Side-chain changes in a nanobody against a putative hydantoin racemase

The target is a putative hydantoin racemase from Archaea.

Target sequence: MKILVINPVGTDVWNESDKKIYESFASGDTKIDVVSLEDGPISIETRYSEAIAVPKIVELALELHEEYDAIIVNCCADPAVDVLRTLLDKPVIGPCEASLALASLLGKKLAIVTVSKTGIPIFEELVLKYKFDKLVTSIRAIELSVPEIDKDLGRTKALLIKECKKAEEEGADVVLLGCIGFAGLAKEIEQEVGIPVIDPAGVAIKVAEALVSLGLMHSRKRYFG

Starting nanobody, numbered sequentially along the chain: EVKLVESGGGLVQPGGSLRLSCAASGFTIGLYLMAWYRQTPGKQRDLVADIGGKKGRNYGDSVKGRFTISRDNTKNTVYLQMNSLKPEDTAVYYCTAQAGVGGSLLPWARSWGQGTQVTVSS

The predicted pose of the binder on its target:
Amino acid sequence: MKILVINPVGTDVWNESDKKIYESFASGDTKIDVVSLEDGPISIETRYSEAIAVPKIVELALELHEEYDAIIVNCCADPAVDVLRTLLDKPVIGPCEASLALASLLGKKLAIVTVSKTGIPIFEELVLKYKFDKLVTSIRAIELSVPEIDKDLGRTKALLIKECKKAEEEGADVVLLGCIGFAGLAKEIEQEVGIPVIDPAGVAIKVAEALVSLGLMHSRKRYFG
Amino acid sequence: EVKLVESGGGLVQPGGSLRLSCAASGFTIGLYLMAWYRQTPGKQRDLVADIGGKKGRNYGDSVKGRFTISRDNTKNTVYLQMNSLKPEDTAVYYCTAQAGVGGSLLPWARSWGQGTQVTVSS
């Protein structure tokens, strides 16, 4: 199968590294293409930057979708996911929604750990929208103070481990890493914390593969144009 | 130590050209979003140009067609070729490097150079 991953940002600088991450989780027969917006925000940090990105995500998906069996929007804010489901006859996966659903199989007290306090309201709204408000017991942020580049992500990883340990001590039995940016770190963090830690990229690709392989599709009763 | 050092600024007449350089040390530029911003007194820093991976180059509307961003990975250096300069291009020009991923919620690290002055005046 062939899966399109859309980076909802106006640069391609991270497309190759993101492709390698998705390929590390995907089955050997799955081909993955990663694309980004020609013009768009550098990150989705605010509701304004999200609003600007959504029509551009939709345009790119409409241009490219026919060559692919499924689409992943590579952002834990799940931008444009519901819109694309009304327009396309193939699985469209939001990493946040997919990860919340998978987390319900792993534990009963989920903590979401994101990298910025500005993300907390976004996750609060998504958790309510997706009806996982009884599963999610906290939404937390590590908040980077950033004067310098964090080479090899060592400082960020240490902050994530510290925050995940606090969540575990407060009763969480599963953690979702609320940023695609640390795909690949979940197993290392899990070893330090001792509870399941969910990688949103790994879940997104495996859910996409599962829906394609099972021939399952979003309900046209719910999602219509 | 992570460092960005801009050079190549100066005084130039309208219609002239300058090439700015941003020498990076302490990291390899190929994995980062490299960009030039500019700031005039009393205003916010505006994006001039950025350079991504294979095809990613973005330009501010006021500089499209006149400015070209490029890089030399062997010298770990980013360039801004500025042609057909106008008085409105007078500003301090800053080089920046930004770590991140194509995911959306936060670029984690951005480093700024100290800036280089460009003055376009007759």
């Amino acid at each position: 199968m062939k899966i399109l991953v859309i980076n909802p940002v106006g640069t391609d600088v991270w497309n190759e590294s993101d492709k390698k991450i998705y390929e590390s989780f995907a089955s050997g027969d799955t081909k993955i293409d990663v694309v980004s917006l020609e013009d768009g925000p550098i990150s989705i940090e605010t509701r304004y930057s999200e609003a600007i990105a959504v029509p551009k995500i939709v345009e790119l998906a409409l241009e490219l979708h026919e060559e692919y069996d499924a689409i992943i929007v590579n952002c834990c804010a799940d931008p444009a996911v519901d819109v694309l489901r009304t327009l396309l006859d193939k699985p469209v996966i939001g990493p946040c929604e997919a990860s919340l659903a998978l987390a319900s199989l792993l534990g009963k007290k989920l903590a979401i750990v994101t990298v910025s306090k500005t993300g907390i309201p976004i996750f609060e709204e998504l958790v309510l929208k997706y009806k996982f408000d009884k599963l999610v017991t906290s939404i937390r942020a590590i908040e980077l103070s950033v004067p310098e580049i964090d080479k090899d992500l060592g400082r960020t990883k240490a902050l994530l481990i510290k925050e995940c340990k606090k969540a575990e001590e407060e009763g969480a039995d599963v953690v979702l890493l609320g940023c695609i940016g640390f795909a690949g770190l979940a197993k290392e963090i899990e070893q330090e914390v001792g509870i399941p830690v969910i990688d949103p990229a790994g879940v997104a690709i495996k859910v996409a593969e599962a829906l394609v392989s099972l021939g399952l599709m979003h309900s046209r009763k719910r999602y219509f144009g | 130590e992570v460092k960005l050092v801009e050079s190549g600024g100066g005084l130039v007449q309208p219609g002239g050209s300058l090439r700015l350089s941003c020498a990076a040390s302490g990291f390899t530029i190929g994995l980062y979003l490299m960009a030039w911003y500019r700031q005039t007194p009393g205003k916010q820093r505006d994006l001039v140009a950025d350079i991504g991976g294979k095809k990613g180059r973005n330009y501010g509307d006021s500089v499209k067609g006149r400015f070209t961003i490029s890089r030399d990975n062997t010298k770990n250096t980013v360039y801004l070729q500025m042609n057909s300069l106008k008085p409105e291009d007078t500003a301090v020009y800053y080089c920046t490097a930004q770590a991140g991923v194509g995911g959306s919620l936060l670029p984690w690290a951005r480093s700024w150079g100290q800036g280089t002055q460009v003055t376009v005046s007759s």

Every structure and every effect on binding described here is predicted by computer rather than measured.

1. Consider A99→R, which is predicted to improve binding. In the binder's CDR3 loop, A99 only grazes target W14 and I149, and arginine is similarly loose against target W14 and S17. The pose shifts, however. The backbones of binder G26, G102 and G103 gain hydrogen bonds to target K151, W14 and I44, respectively, while binder G53 and L106 let go of target D12 and V115. The benefit may come from this reseating. The design becomes the parent sequence, against which the next is compared.

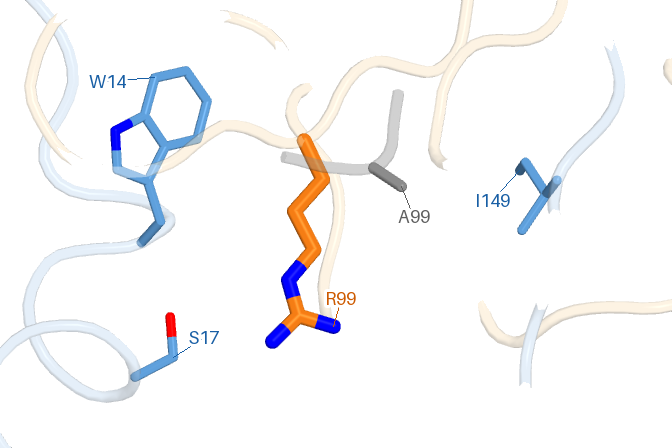
A99→R near target W14, S17 and I149, with the old side chain in gray, the new one in orange and target residues in blue. These views use one predicted model apiece and draw its polar contacts as dashes; the discussion ignores those that don't recur across predictions.

2. For the S104→E variant, the computed strength of binding grows. This CDR3 serine skims target S43 and C75, whereas the longer glutamate rests against C75. Binder L105 also gains a backbone hydrogen bond to target E45, and binder W108 meets target G181. The new negative charge lies near target E45, but the closer fit seems to outweigh any repulsion. E104 joins the parent sequence.

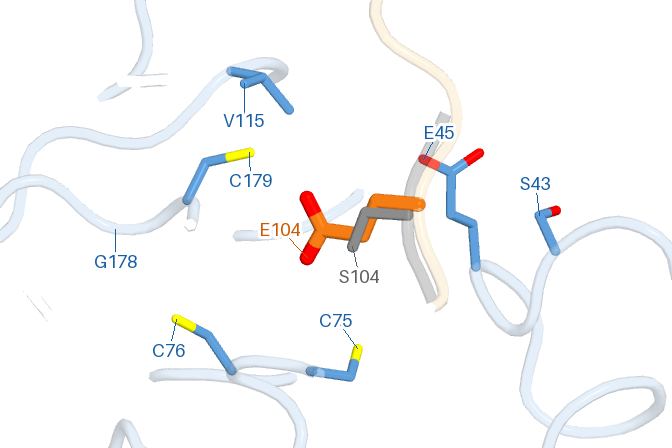
S104→E among target S43, E45, C75, C76 and C179.

3. Predicted binding to the target under G102→N is severely impaired. In the parent sequence, the backbone of this CDR3 glycine hydrogen-bonds to target W14 and D18. With asparagine, the binder cannot be placed reliably. A plausible reading is that the loop needs glycine's small size or its unusual backbone angles to make those bonds.

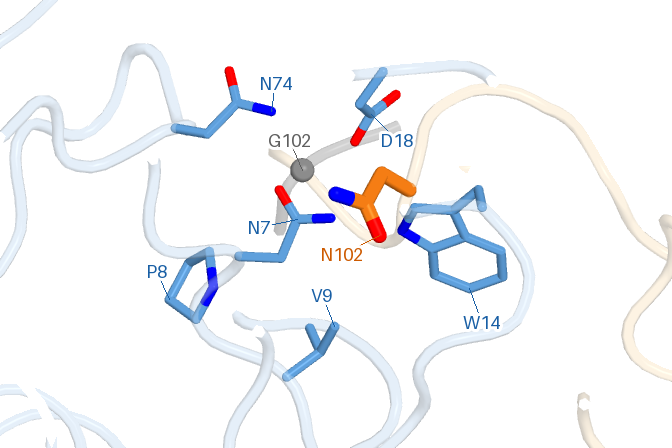
G102→N laid onto the parent's pose, with target N7, W14, D18 and N74.

4. A note on G100→V: modelled binding goes down sharply. G100, also in CDR3, makes only glancing contact with target W14, yet the valine design has no trustworthy bound arrangement. A residue can matter while touching little, and a branched side chain here may crowd or distort the loop.

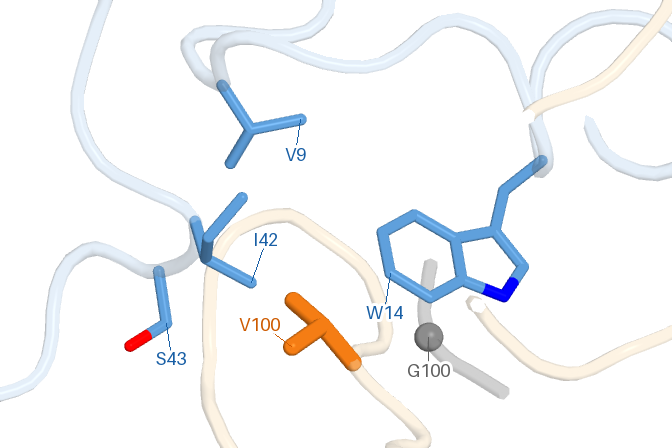
G100→V beside target V9, W14, I42 and S43.

5. The binding outlook for L105→I is predicted to be about neutral. Leucine at this CDR3 position lies against target W14, I42 and S43, with a backbone hydrogen bond to E45. Isoleucine keeps only the W14 contact. Meanwhile, in CDR2, binder K54 bonds to the backbone of target S36 and touches E38, and binder K55 meets target D39, which may offset the losses. The parent sequence keeps leucine.

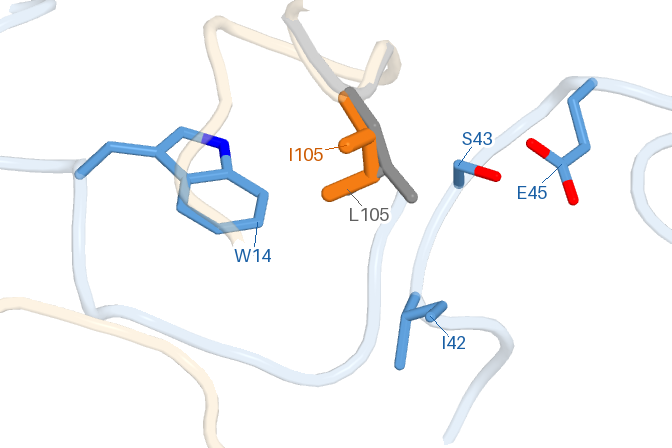
L105→I with target W14, I42, S43 and E45.

6. Consider W108→V, which is expected to worsen binding. The CDR3 tryptophan spreads across a largely hydrophobic patch formed by target V115, L144, L153, T156, G181 and F182. Valine preserves the backbone hydrogen bond to target D150 but reaches only L144 and T156 in the patch, and binder L105 loses its bond to target E45. Valine appears too small to cover this surface, so W108 stays.

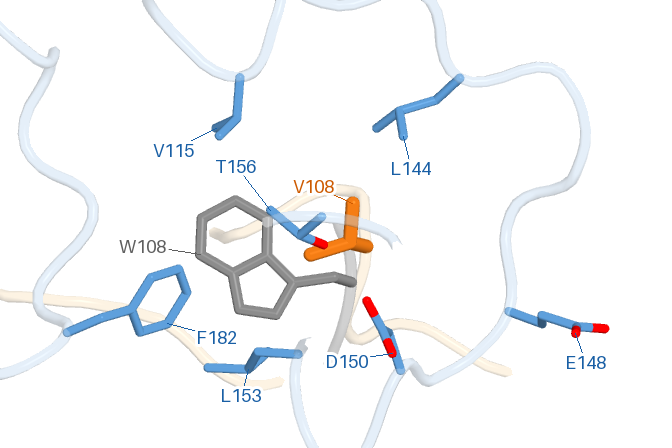
W108→V amid target V115, L144, D150, L153, T156 and F182.

7. For the G102→S/E104→G variant, the predicted strength of binding shrinks greatly. In the parent's CDR3, G102 bonds to target W14 and D18 while E104 sits against target C75. The double change yields no dependable pose. Its parts cannot be separated, although the result agrees with the earlier sensitivity of binder G102.

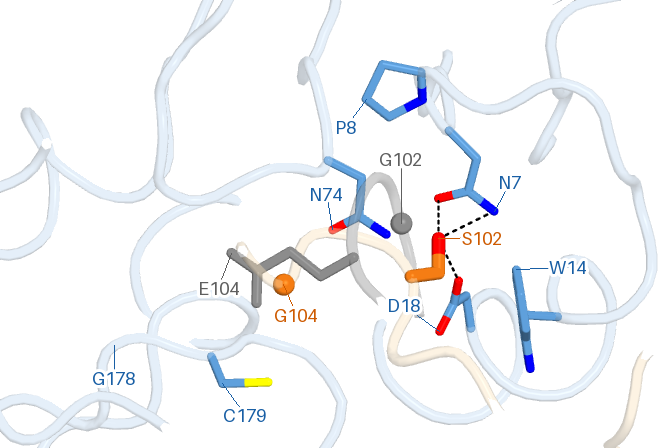
G102→S/E104→G near target W14, D18, N74, G178 and C179.

8. Under G100→R, computed binding to the target is badly impaired. Glycine's light touch on target W14 again gives way to a complex that cannot be modelled with confidence. Valine and arginine differ widely in shape and charge, so their shared outcome suggests that this CDR3 position has little tolerance for a side chain.

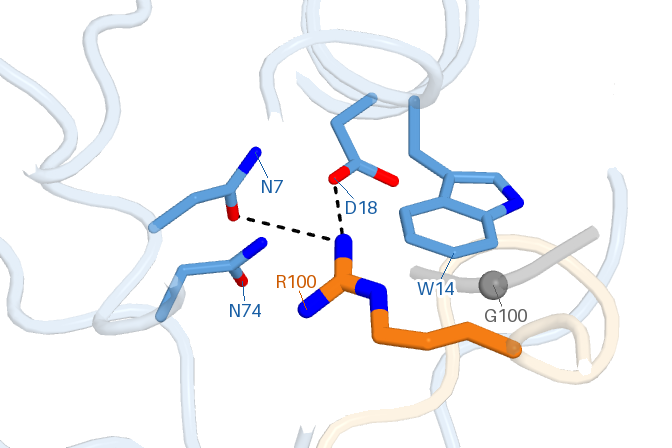
G100→R with target N7, W14, D18 and N74.

9. A note on G30→D/V101→R: predicted binding goes up. In CDR1, G30 has no stable target contact, and aspartate just brushes target V13. In CDR3, arginine keeps valine's packing against target I180 and G181, extends it to I21, forms a salt bridge with D18 and hydrogen-bonds to the G181 backbone. Its long stem and charged tip seem suited to this mixed surface. Elsewhere, binder L31 meets target S17 and binder E104 bonds to the backbones of target C76 and I180, while binder L105 loses target W14 and E45. Neither change can take sole credit, and both enter the parent sequence.

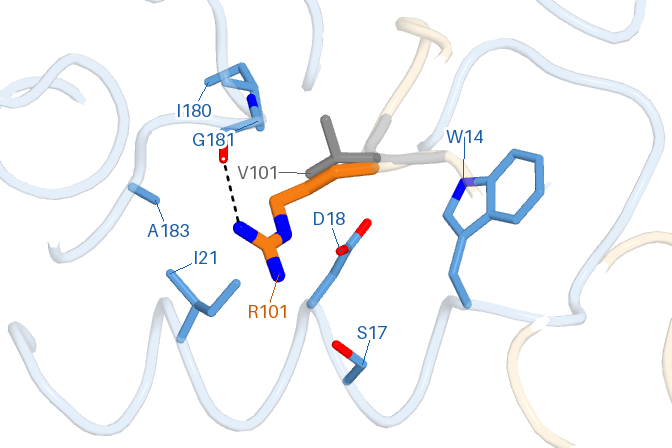
V101→R among target S17, D18, I21, I180 and G181.

10. For D30→Y, the computed binding outlook is strongly negative. Aspartate's faint contact with target V13 disappears, and tyrosine finds no lasting partner. Target S17 also loses both its packing with binder L31 and a hydrogen bond from binder R99. The contacts of position 30 itself do not explain so large a drop, though the ring may unsettle CDR1 and its neighbours. D30 is retained.

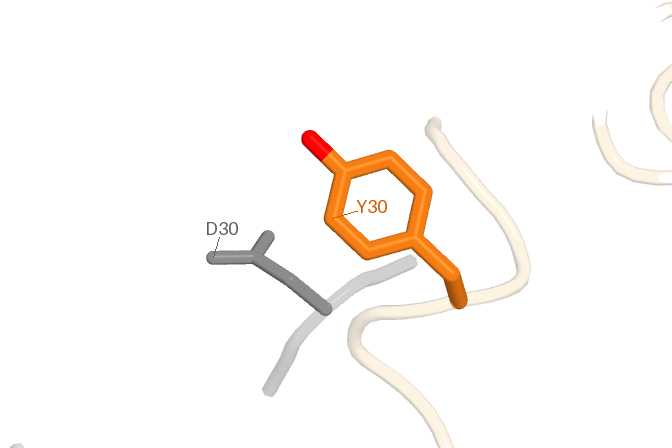
D30→Y, with no target residue near enough to be drawn.

11. Consider D30→N/R101→K, which is modelled to weaken binding. Asparagine grazes target V13 just as aspartate does. Lysine still lies against target I180 and G181 but lacks arginine's D18 salt bridge, I21 contact and G181 hydrogen bond. Binder L31 and R99 again release target S17. Positive charge alone apparently does not reproduce arginine's contacts, although losing the charge at binder position 30 may also contribute. Neither change is kept.

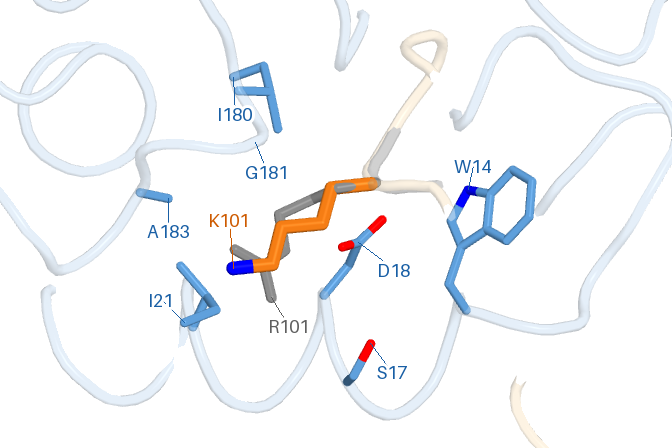
R101→K beside target S17, D18, I21, I180 and G181.

12. For the G103→D variant, the expected strength of binding falls steeply. This CDR3 glycine forms backbone-to-backbone hydrogen bonds with target I44 and N74, and with aspartate no credible pose emerges. Such a close approach of main chains probably leaves little room for a side chain, especially a charged one.

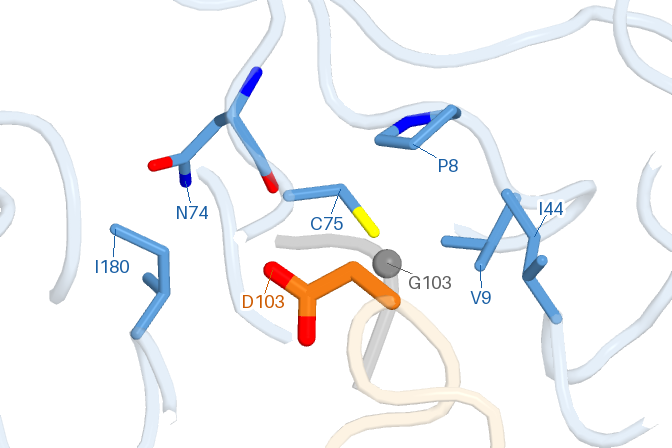
G103→D amid target P8, V9, I44, N74 and C75.

13. Modelled binding under Y32→A/G52→F is heavily impaired. Binder Y32 in CDR1 leans on target I149, and binder G52 in CDR2 sits lightly beside target T11, D12 and V13. The altered binder has no reliable placement. Removing one ring could cost packing and adding the other could cause crowding, but this design cannot distinguish the two.

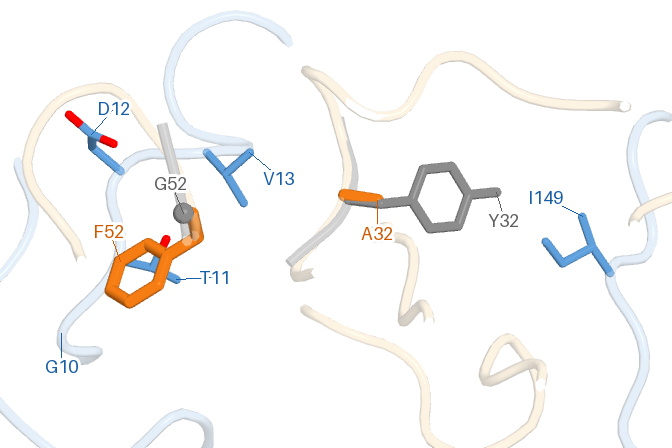
Y32→A/G52→F laid onto the parent's pose, with target T11, D12, V13 and I149.

14. A note on R101→Y: computed binding goes far down. Tyrosine maintains the CDR3 packing against target I21, I180 and G181 but gives up the D18 salt bridge and the G181 hydrogen bond. Binder L31, L33 and G100 gain contacts with target W14, while binder G102 loses its bond there and binder L31 and R99 lose target S17. Because this change comes alone, it suggests that arginine's polar contacts matter beyond its packing. R101 stays.

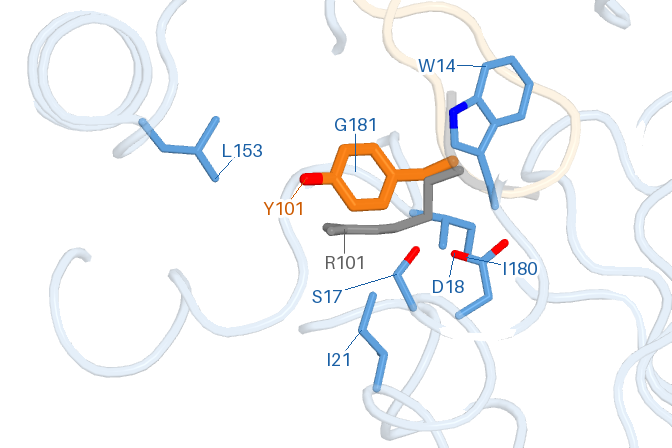
R101→Y among target W14, S17, D18, I21, I180 and G181.

The best design overall is design 9, which carries G30→D/A99→R/V101→R/S104→E. It is predicted to bind far better than the starting nanobody, with moderate confidence in its modelled interface.

Its sequence: EVKLVESGGGLVQPGGSLRLSCAASGFTIDLYLMAWYRQTPGKQRDLVADIGGKKGRNYGDSVKGRFTISRDNTKNTVYLQMNSLKPEDTAVYYCTAQRGRGGELLPWARSWGQGTQVTVSS

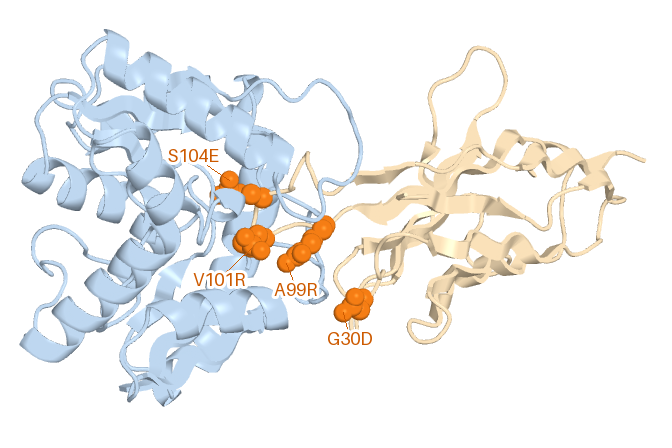
The whole final complex, with the target in pale blue, the binder in pale orange and side chains that differ from the start as orange spheres.

Against this target, the predictions favor an interface carried mainly by CDR3. They prefer arginine at binder position 101, pairing with target D18 while lying along I21, I180 and G181, and tryptophan at 108, covering the hydrophobic patch around target V115, L144 and F182. They also favor glutamate at 104, which reaches the backbones of target C76 and I180, and arginine at 99, which bonds to target S17. Binder position 105 accepts leucine or isoleucine about equally. Outside CDR3, aspartate at 30 belongs to the best combination, though its role is unclear, while binder V2, F27 and Y32 gather around target I149 and the CDR2 backbone holds target D12.

The predictions argue against shrinking binder W108, placing tyrosine at 30 or 101, and making the paired changes D30→N/R101→K or Y32→A/G52→F. Above all, they favor keeping glycine at binder positions 100, 102 and 103, where the loop appears to need a close backbone approach to the target.